Substitutions in a minibinder against a bacterial short-chain oxidoreductase

The surface covered by the binder comprised a helix, a neighbouring β-strand and their flanking loops in a bacterial NAD(P)-dependent oxidoreductase of the SDR family. The target sequence used may represent only one domain of that protein. All structures and outcomes described here were computed, by predicting each complex and assessing its interface, and none was measured.

Target sequence: KVALVTGASRGIGRAIAMRLANDGALVVIHYGRNKAAADETISEIESNGGKAFLIEAELNSIDGVKKLVEQLKNELQVRVGTSEIDILVNNAGIGTQGTGA

Starting binder, 85 residues: SILLLQLLQFLELFKGLGVKIEAYFLGDPSKLSKDEKKLYNYMQKEFKKVKKEVKKIKDPKEREKKIDKFMEEMEKEIKKFEASQ

A model of the two together, with the target as the first chain:
Amino acid sequence: KVALVTGASRGIGRAIAMRLANDGALVVIHYGRNKAAADETISEIESNGGKAFLIEAELNSIDGVKKLVEQLKNELQVRVGTSEIDILVNNAGIGTQGTGA
Amino acid sequence: SILLLQLLQFLELFKGLGVKIEAYFLGDPSKLSKDEKKLYNYMQKEFKKVKKEVKKIKDPKEREKKIDKFMEEMEKEIKKFEASQ
């Protein structure tokens, strides 16, 4: 299973990402600005035996979202041979990290 | 509002990534105006319906068409709301 969690560098997004990874999903960790926190989330996932990778995007426009979609589809094709995901969690309520916080 | 924009962005992710099992938009509508909450709730209801409908559609092209039409309708509703401000 492949899951994308937006705003997953800390808080409830990180907790969701950790749970999905523990359940066996490959978790795509989206972050906007805080790479250091995103690195901590991926490190925790990997230390527990999970699989994850990062994707950076500022989600402040529809064009930015379309670019993220294209970037992620390319990454998934390379890593797992598919351009689709199974689960999407959009964590919009935490600190507006996708919109500039 | 920022939350309504984030919902549109979520719908674009949902469409573009071909989400197969489940999609969640985690937002807090408590700071929306009364009229914004009405639009937000309407959009969430319609999204719940389209998720159920697309799960029944086997042809990927038909699924994409359904999602495209849903997206167009939601964009129209947001534009109408913004024009009424």

In the starting model, the binder's first helix laid Phe10, Leu13 and Leu17 across a hydrophobic patch that included target Val65, Leu68, Val69, Leu72, Ile85 and Leu88. The following loop and strand ran alongside target residues 85 to 92, joined to them by backbone hydrogen bonds. Each round altered the current lead, initially this starting design, and was compared with it.

Round 1 introduced A23Y, and computed binding went down. Binder Ala23, in the strand, had only grazed target Leu88, and with tyrosine there the complex could not be modelled reliably. The ring may have been too large for the space beside the paired strands.

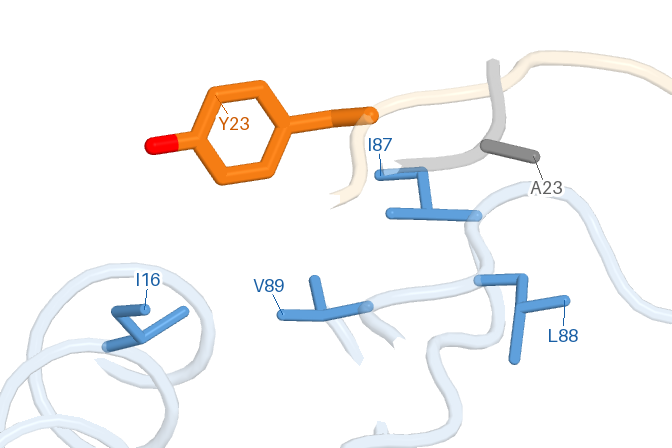
A23Y near target Ile87, Leu88 and Val89, with the old side chain gray, the new one orange and target residues blue. Throughout, dashed lines are the polar contacts of just the one model drawn; the text follows the consensus of the predictions, so the two can differ.

In round 2, K20T+F25H underperformed in silico. Binder Lys20, in the loop, had formed a salt bridge with target Asp86, while Phe25, in the strand, had rested against target Asn90 and Ala92. Threonine cannot supply that charge, and histidine is smaller and more polar than phenylalanine, but the variant's placement was uncertain and neither substitution could be singled out.

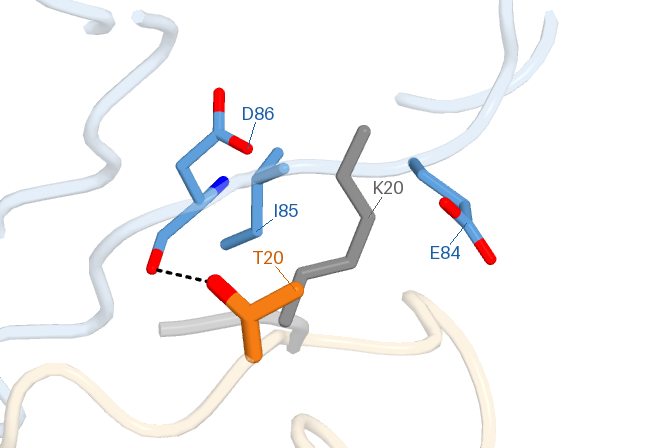
K20T with target Glu84, Ile85 and Asp86.

Round 3 tested K20R+I21V, which left predicted binding essentially unchanged. Arginine preserved the salt bridge to target Asp86 and the backbone bond to Ile85, and also reached Glu84. The shorter valine lost contact with target Lys1 but kept its backbone bond to Asp86. The loop seemed to tolerate conservative changes, and the starting design remained the current lead.

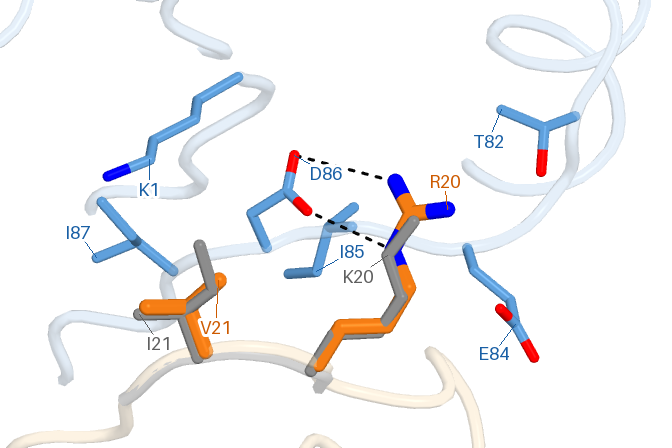
K20R+I21V with target Lys1, Glu84, Ile85 and Asp86.

The predicted effect of L8V+L26T in round 4 was negative. Valine at helix position 8 made firmer contact with target Ile62 than leucine had. In the strand, however, Leu26 had lain against target Val89 and paired its backbone with Asn90 and Ala92, and threonine exchanged these interactions for side-chain hydrogen bonds to Asn90 and Asn91. The new polar contacts probably did not repay the lost packing and pairing.

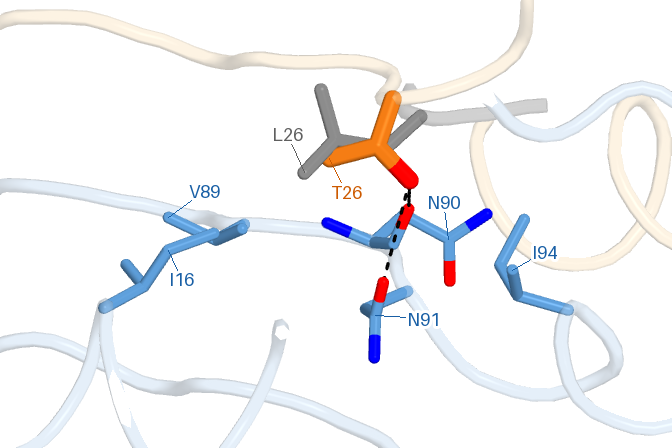
L26T with target Val89, Asn90 and Asn91.

Round 5 made the single substitution F25E, and computed binding fell sharply. The ring that had covered target Asn90 and Ala92 was gone, and no dependable binding geometry emerged. A carboxylate is costly to shield from water, so it was plausibly a poor replacement for a broad nonpolar surface.

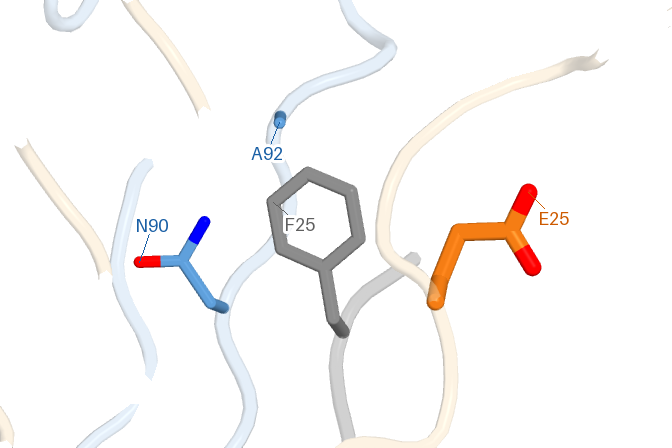
F25E, laid onto the earlier design's pose, with target Asn90 and Ala92.

V19A+F25T, in round 6, scored far below the current lead. Binder Val19 had nestled against target Ile85, Ile87 and Leu88, so the pair cut back nonpolar surface in both the loop and the strand. That loss was a likely cause, although the model was too uncertain to show the new contacts.

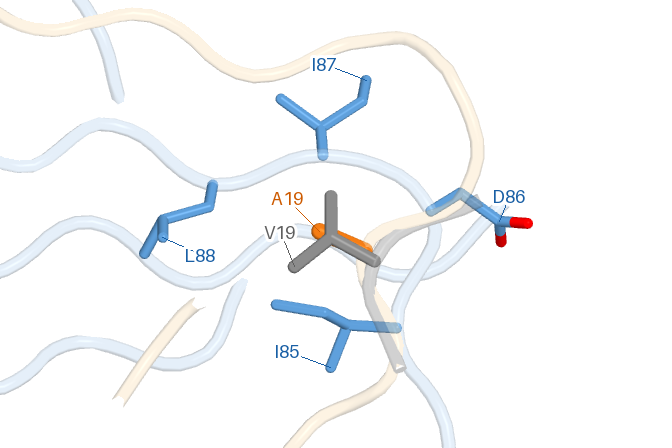
V19A with target Ile85, Ile87 and Leu88.

In round 7, E12I+G27Y outperformed the starting design in silico and became the current lead. Isoleucine at helix position 12 met the same target residues as glutamate had, Ile62, Val65 and Lys66, and presumably suited the two aliphatic ones better. Loop position 27 had no persistent target contact as either glycine or tyrosine. Elsewhere, binder Leu8 settled against target Ile62, and binder Gln9 gained a hydrogen bond to Asn90. The contacts pointed to Ile12, but it was never tested alone.

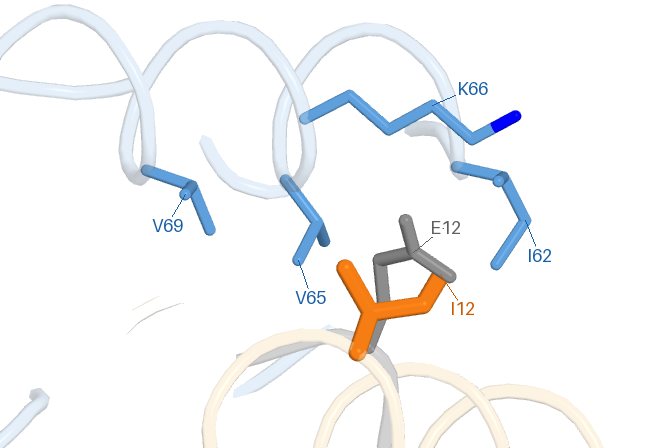
E12I with target Ile62, Val65 and Lys66.

Round 8 combined E22Y+A23M, and the variant was predicted to bind much more weakly. Binder Glu22 had paired its backbone with target Asp86 and Leu88, and in the current lead Ala23 sat against Leu88. The variant could not be positioned with confidence. Enlarging adjacent side chains may have crowded the strand pairing.

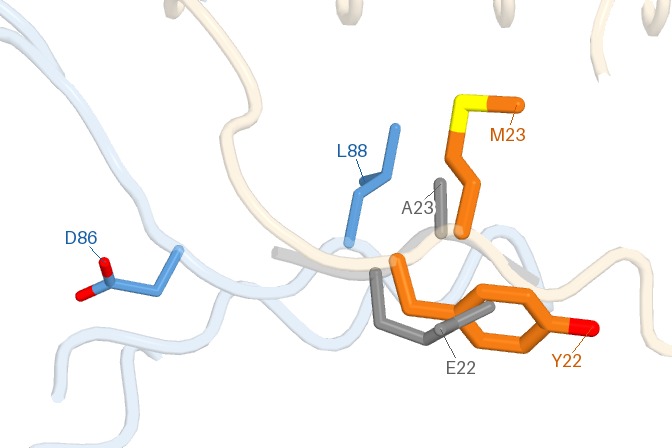
E22Y+A23M with target Asp86 and Leu88.

With I2L+L17V in round 9, computed binding declined. Leucine at position 2 turned a glancing contact with target Ile94 into a closer one. At the other end of the helix, valine still touched target Val69, Leu72 and Ile85, but the backbone bond that Leu17 had made to Ile85 disappeared. A β-branched residue may have shifted the helix end, an idea consistent with a new backbone bond from binder Gly16 to target Lys73.

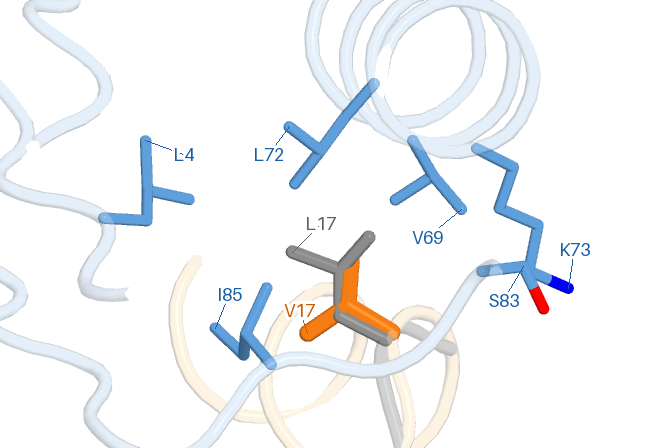
L17V with target Val69, Leu72 and Ile85.

In round 10, Q6L+G16Q scored below the current lead. Binder Gln6, early in the helix, had contacted target Gly93 and hydrogen-bonded to the backbone of Ile94, whereas leucine only brushed that loop. Glutamine at position 16 gained contact with target Val69 and a backbone bond to Lys73. The loss of a polar partner for the target's loop backbone may have outweighed those gains.

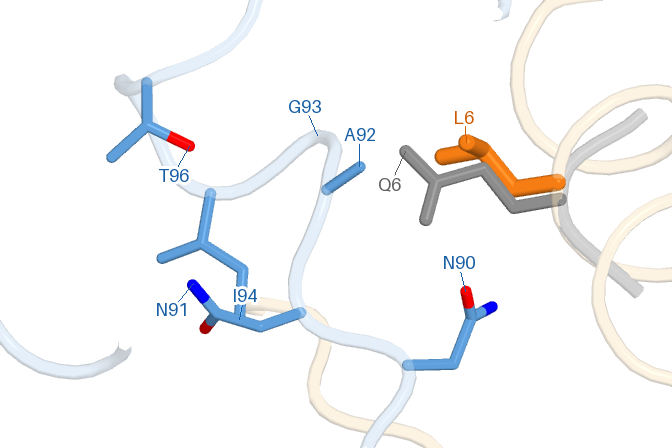
Q6L with target Asn90, Ala92, Gly93 and Ile94.

Round 11 introduced E22L+A23S, with a strongly negative predicted effect. Leu22 retained the backbone bonds to target Asp86 and Leu88, but serine made only marginal contact with Leu88. Binder Gln9 also lost its bond to target Asn90, and Val19 its contact with Ile87. A hydroxyl may have fitted poorly beside the target leucine, though these modest changes did not fully explain so large a drop.

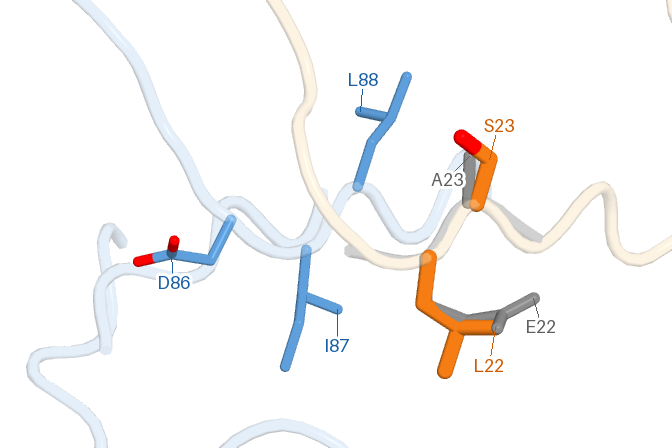
E22L+A23S with target Asp86, Ile87 and Leu88.

L17F+F25L, in round 12, underperformed by a wide margin in silico. Phe17 kept the contacts with target Val69, Leu72 and Ile85 and added Lys73, but, like valine before it, lost the backbone bond to Ile85. Leu25 still met target Asn90, while binder Gln9 lost its bond to that residue and Lys20 its packing against Asp86. Both substitutions were hydrophobic, which suggested that shape mattered at one or both sites.

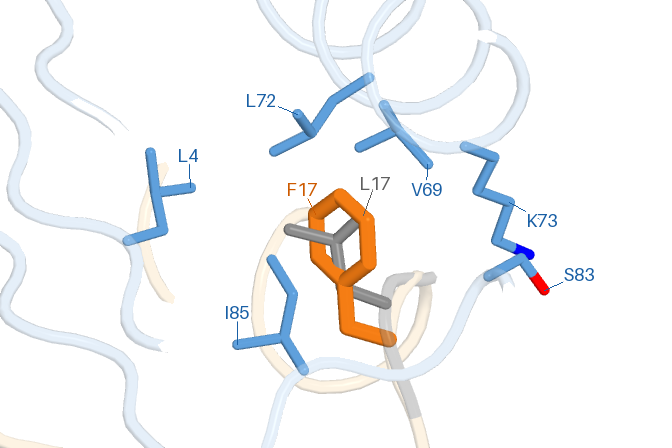
L17F with target Val69, Leu72, Lys73 and Ile85.

Round 13 tested Q6H+E22V, which was predicted to bind more weakly. Histidine gave up glutamine's interactions with target Gly93 and Ile94, bonding instead to Asn90 and the backbone of Ala92. Val22 maintained the strand pairing and added contact with target Ile87. The contacts offered no clear explanation, although every variant that replaced Gln6 or Glu22 fared worse.

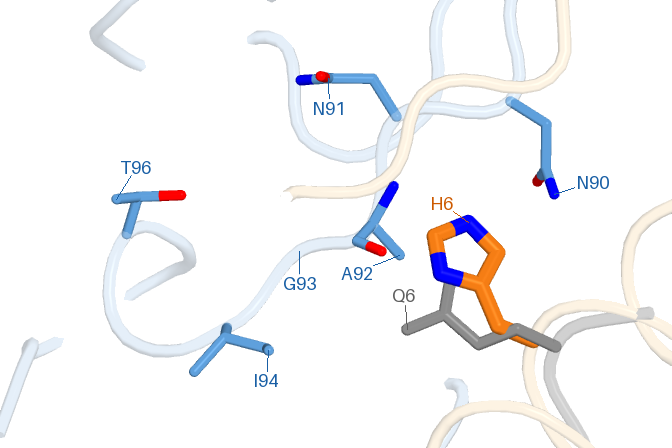
Q6H with target Asn90, Ala92, Gly93 and Ile94.

In round 14, K69E scored about level with the current lead and was not retained. Binder position 69, in the third helix, had no lasting contact with the target before or after, which probably explained why a charge reversal mattered so little.

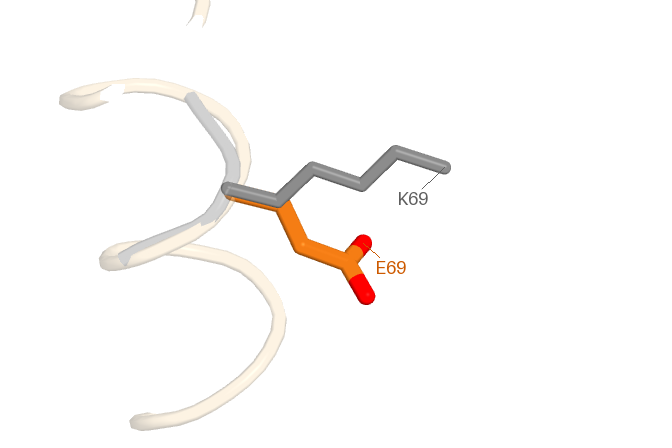
K69E, with no target residue close enough to be drawn.

Round 15 introduced L7F, and computed binding went up, making this variant the current lead. Neither side chain at this first-helix position contacted the target consistently. Binder Gln9, however, traded its bond to target Asn90 for bonds to the backbone of Leu59 and Ser61, while binder Leu8 and Ala23 loosened their contacts with Ile62 and Leu88, respectively. The benefit was presumably indirect, perhaps through a small repositioning of the helix.

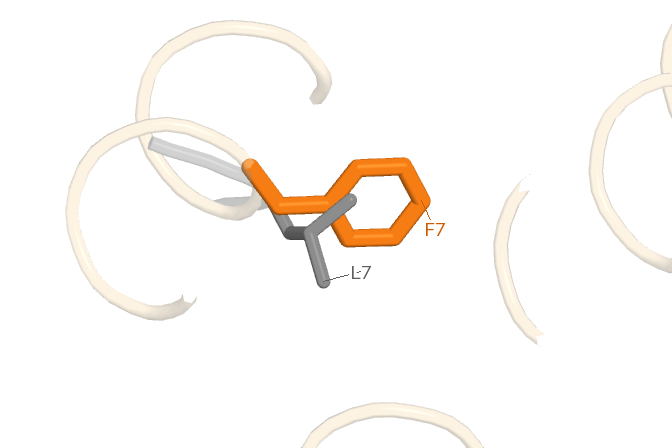
L7F, with no target residue close enough to be drawn.

A23V, in round 16, was predicted to bind far more weakly. Valine pressed against target Leu88, which alanine now only skimmed, and binder Leu26 gained contact with Ile94, but Gln9 lost its bond to target Ser61. Closer packing thus brought no advantage. Taken with the tyrosine, methionine and serine variants, this suggested a site suited to a very small nonpolar side chain.

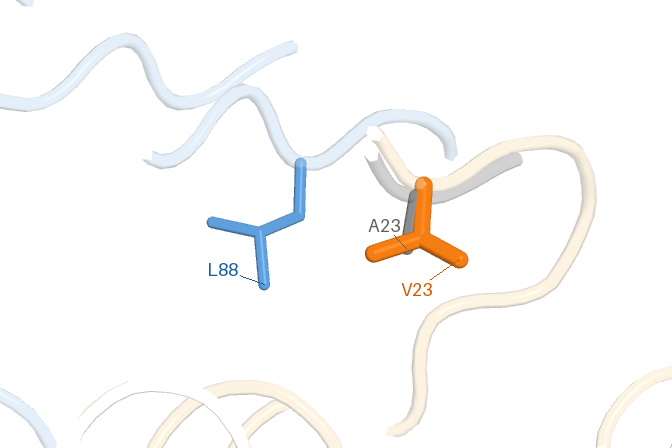
A23V with target Leu88.

In round 17, G16E+I78M scored above the current lead and replaced it. Binder Gly16 had scarcely reached target Val69 and Lys73. Glutamate lay against Val69, which binder Leu17 now ceased to touch, and made both a backbone bond and a salt bridge to Lys73. Position 78, in the third helix, stayed off the interface. The charge pair, unavailable to the earlier glutamine, was a plausible source of the gain, although neither substitution was tested alone.

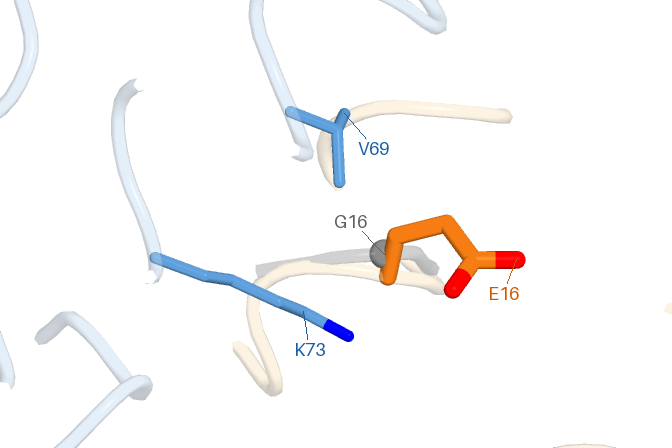
G16E with target Val69 and Lys73.

Round 18 made L26E, and the predicted effect was negative. Glutamate preserved the backbone pairing with target Asn90 but lost leucine's contacts with Val89 and Asn91. As with threonine, a polar side chain appeared unable to replace the nonpolar packing at this end of the strand.

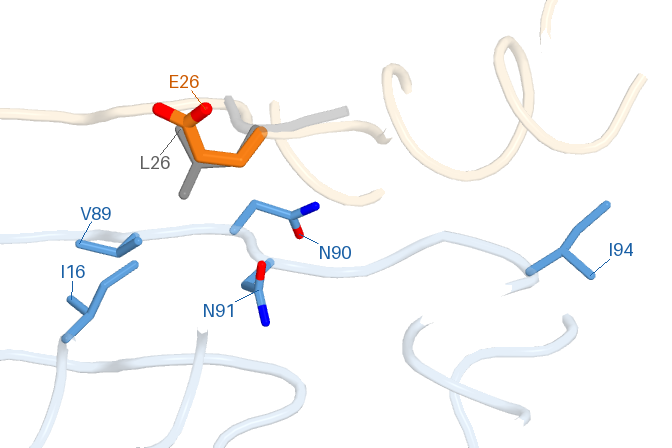
L26E with target Val89, Asn90 and Asn91.

The best design overall came from round 17 and carried L7F+E12I+G16E+G27Y+I78M. It far outperformed the starting design in silico, and its interface was predicted with confidence. In that model, binder Tyr27 also rested against target Gly93.

Final binder sequence: SILLLQFLQFLILFKELGVKIEAYFLYDPSKLSKDEKKLYNYMQKEFKKVKKEVKKIKDPKEREKKIDKFMEEMEKEMKKFEASQ

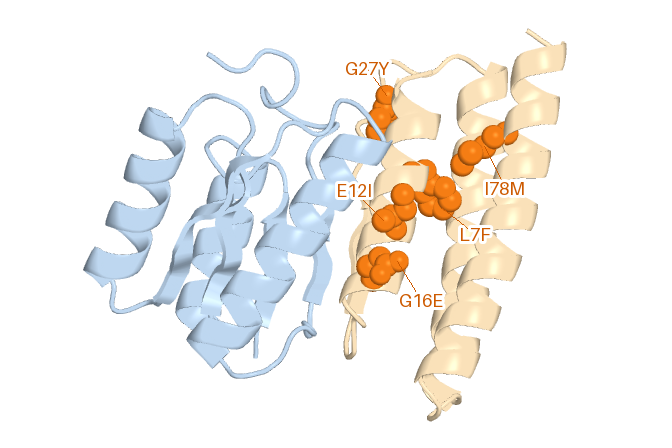
The whole final complex, with the target pale blue, the binder pale orange and side chains that differ from the start as orange spheres.

Against this target, the predictions favored a hydrophobic helix face next to an intact backbone-paired strand. Binder Phe10, Ile12, Leu13, Leu17 and Val19 covered the patch running from target Ile62 to Leu88, with leucine at 17 apparently best shaped to preserve the bond to Ile85. Polar residues suited the rim: binder Gln6 and Gln9 for the target's loop backbones, Glu16 for target Lys73, and lysine or arginine at 20 near target Asp86. Phe7 helped without direct contact. Along the strand, the models favored keeping Glu22 and the backbone bonds of Tyr24, with alanine at 23, phenylalanine at 25 and leucine at 26. They disfavored larger or polar side chains at 23, and polar or acidic ones at 25 and 26, even where a variant gained new contacts.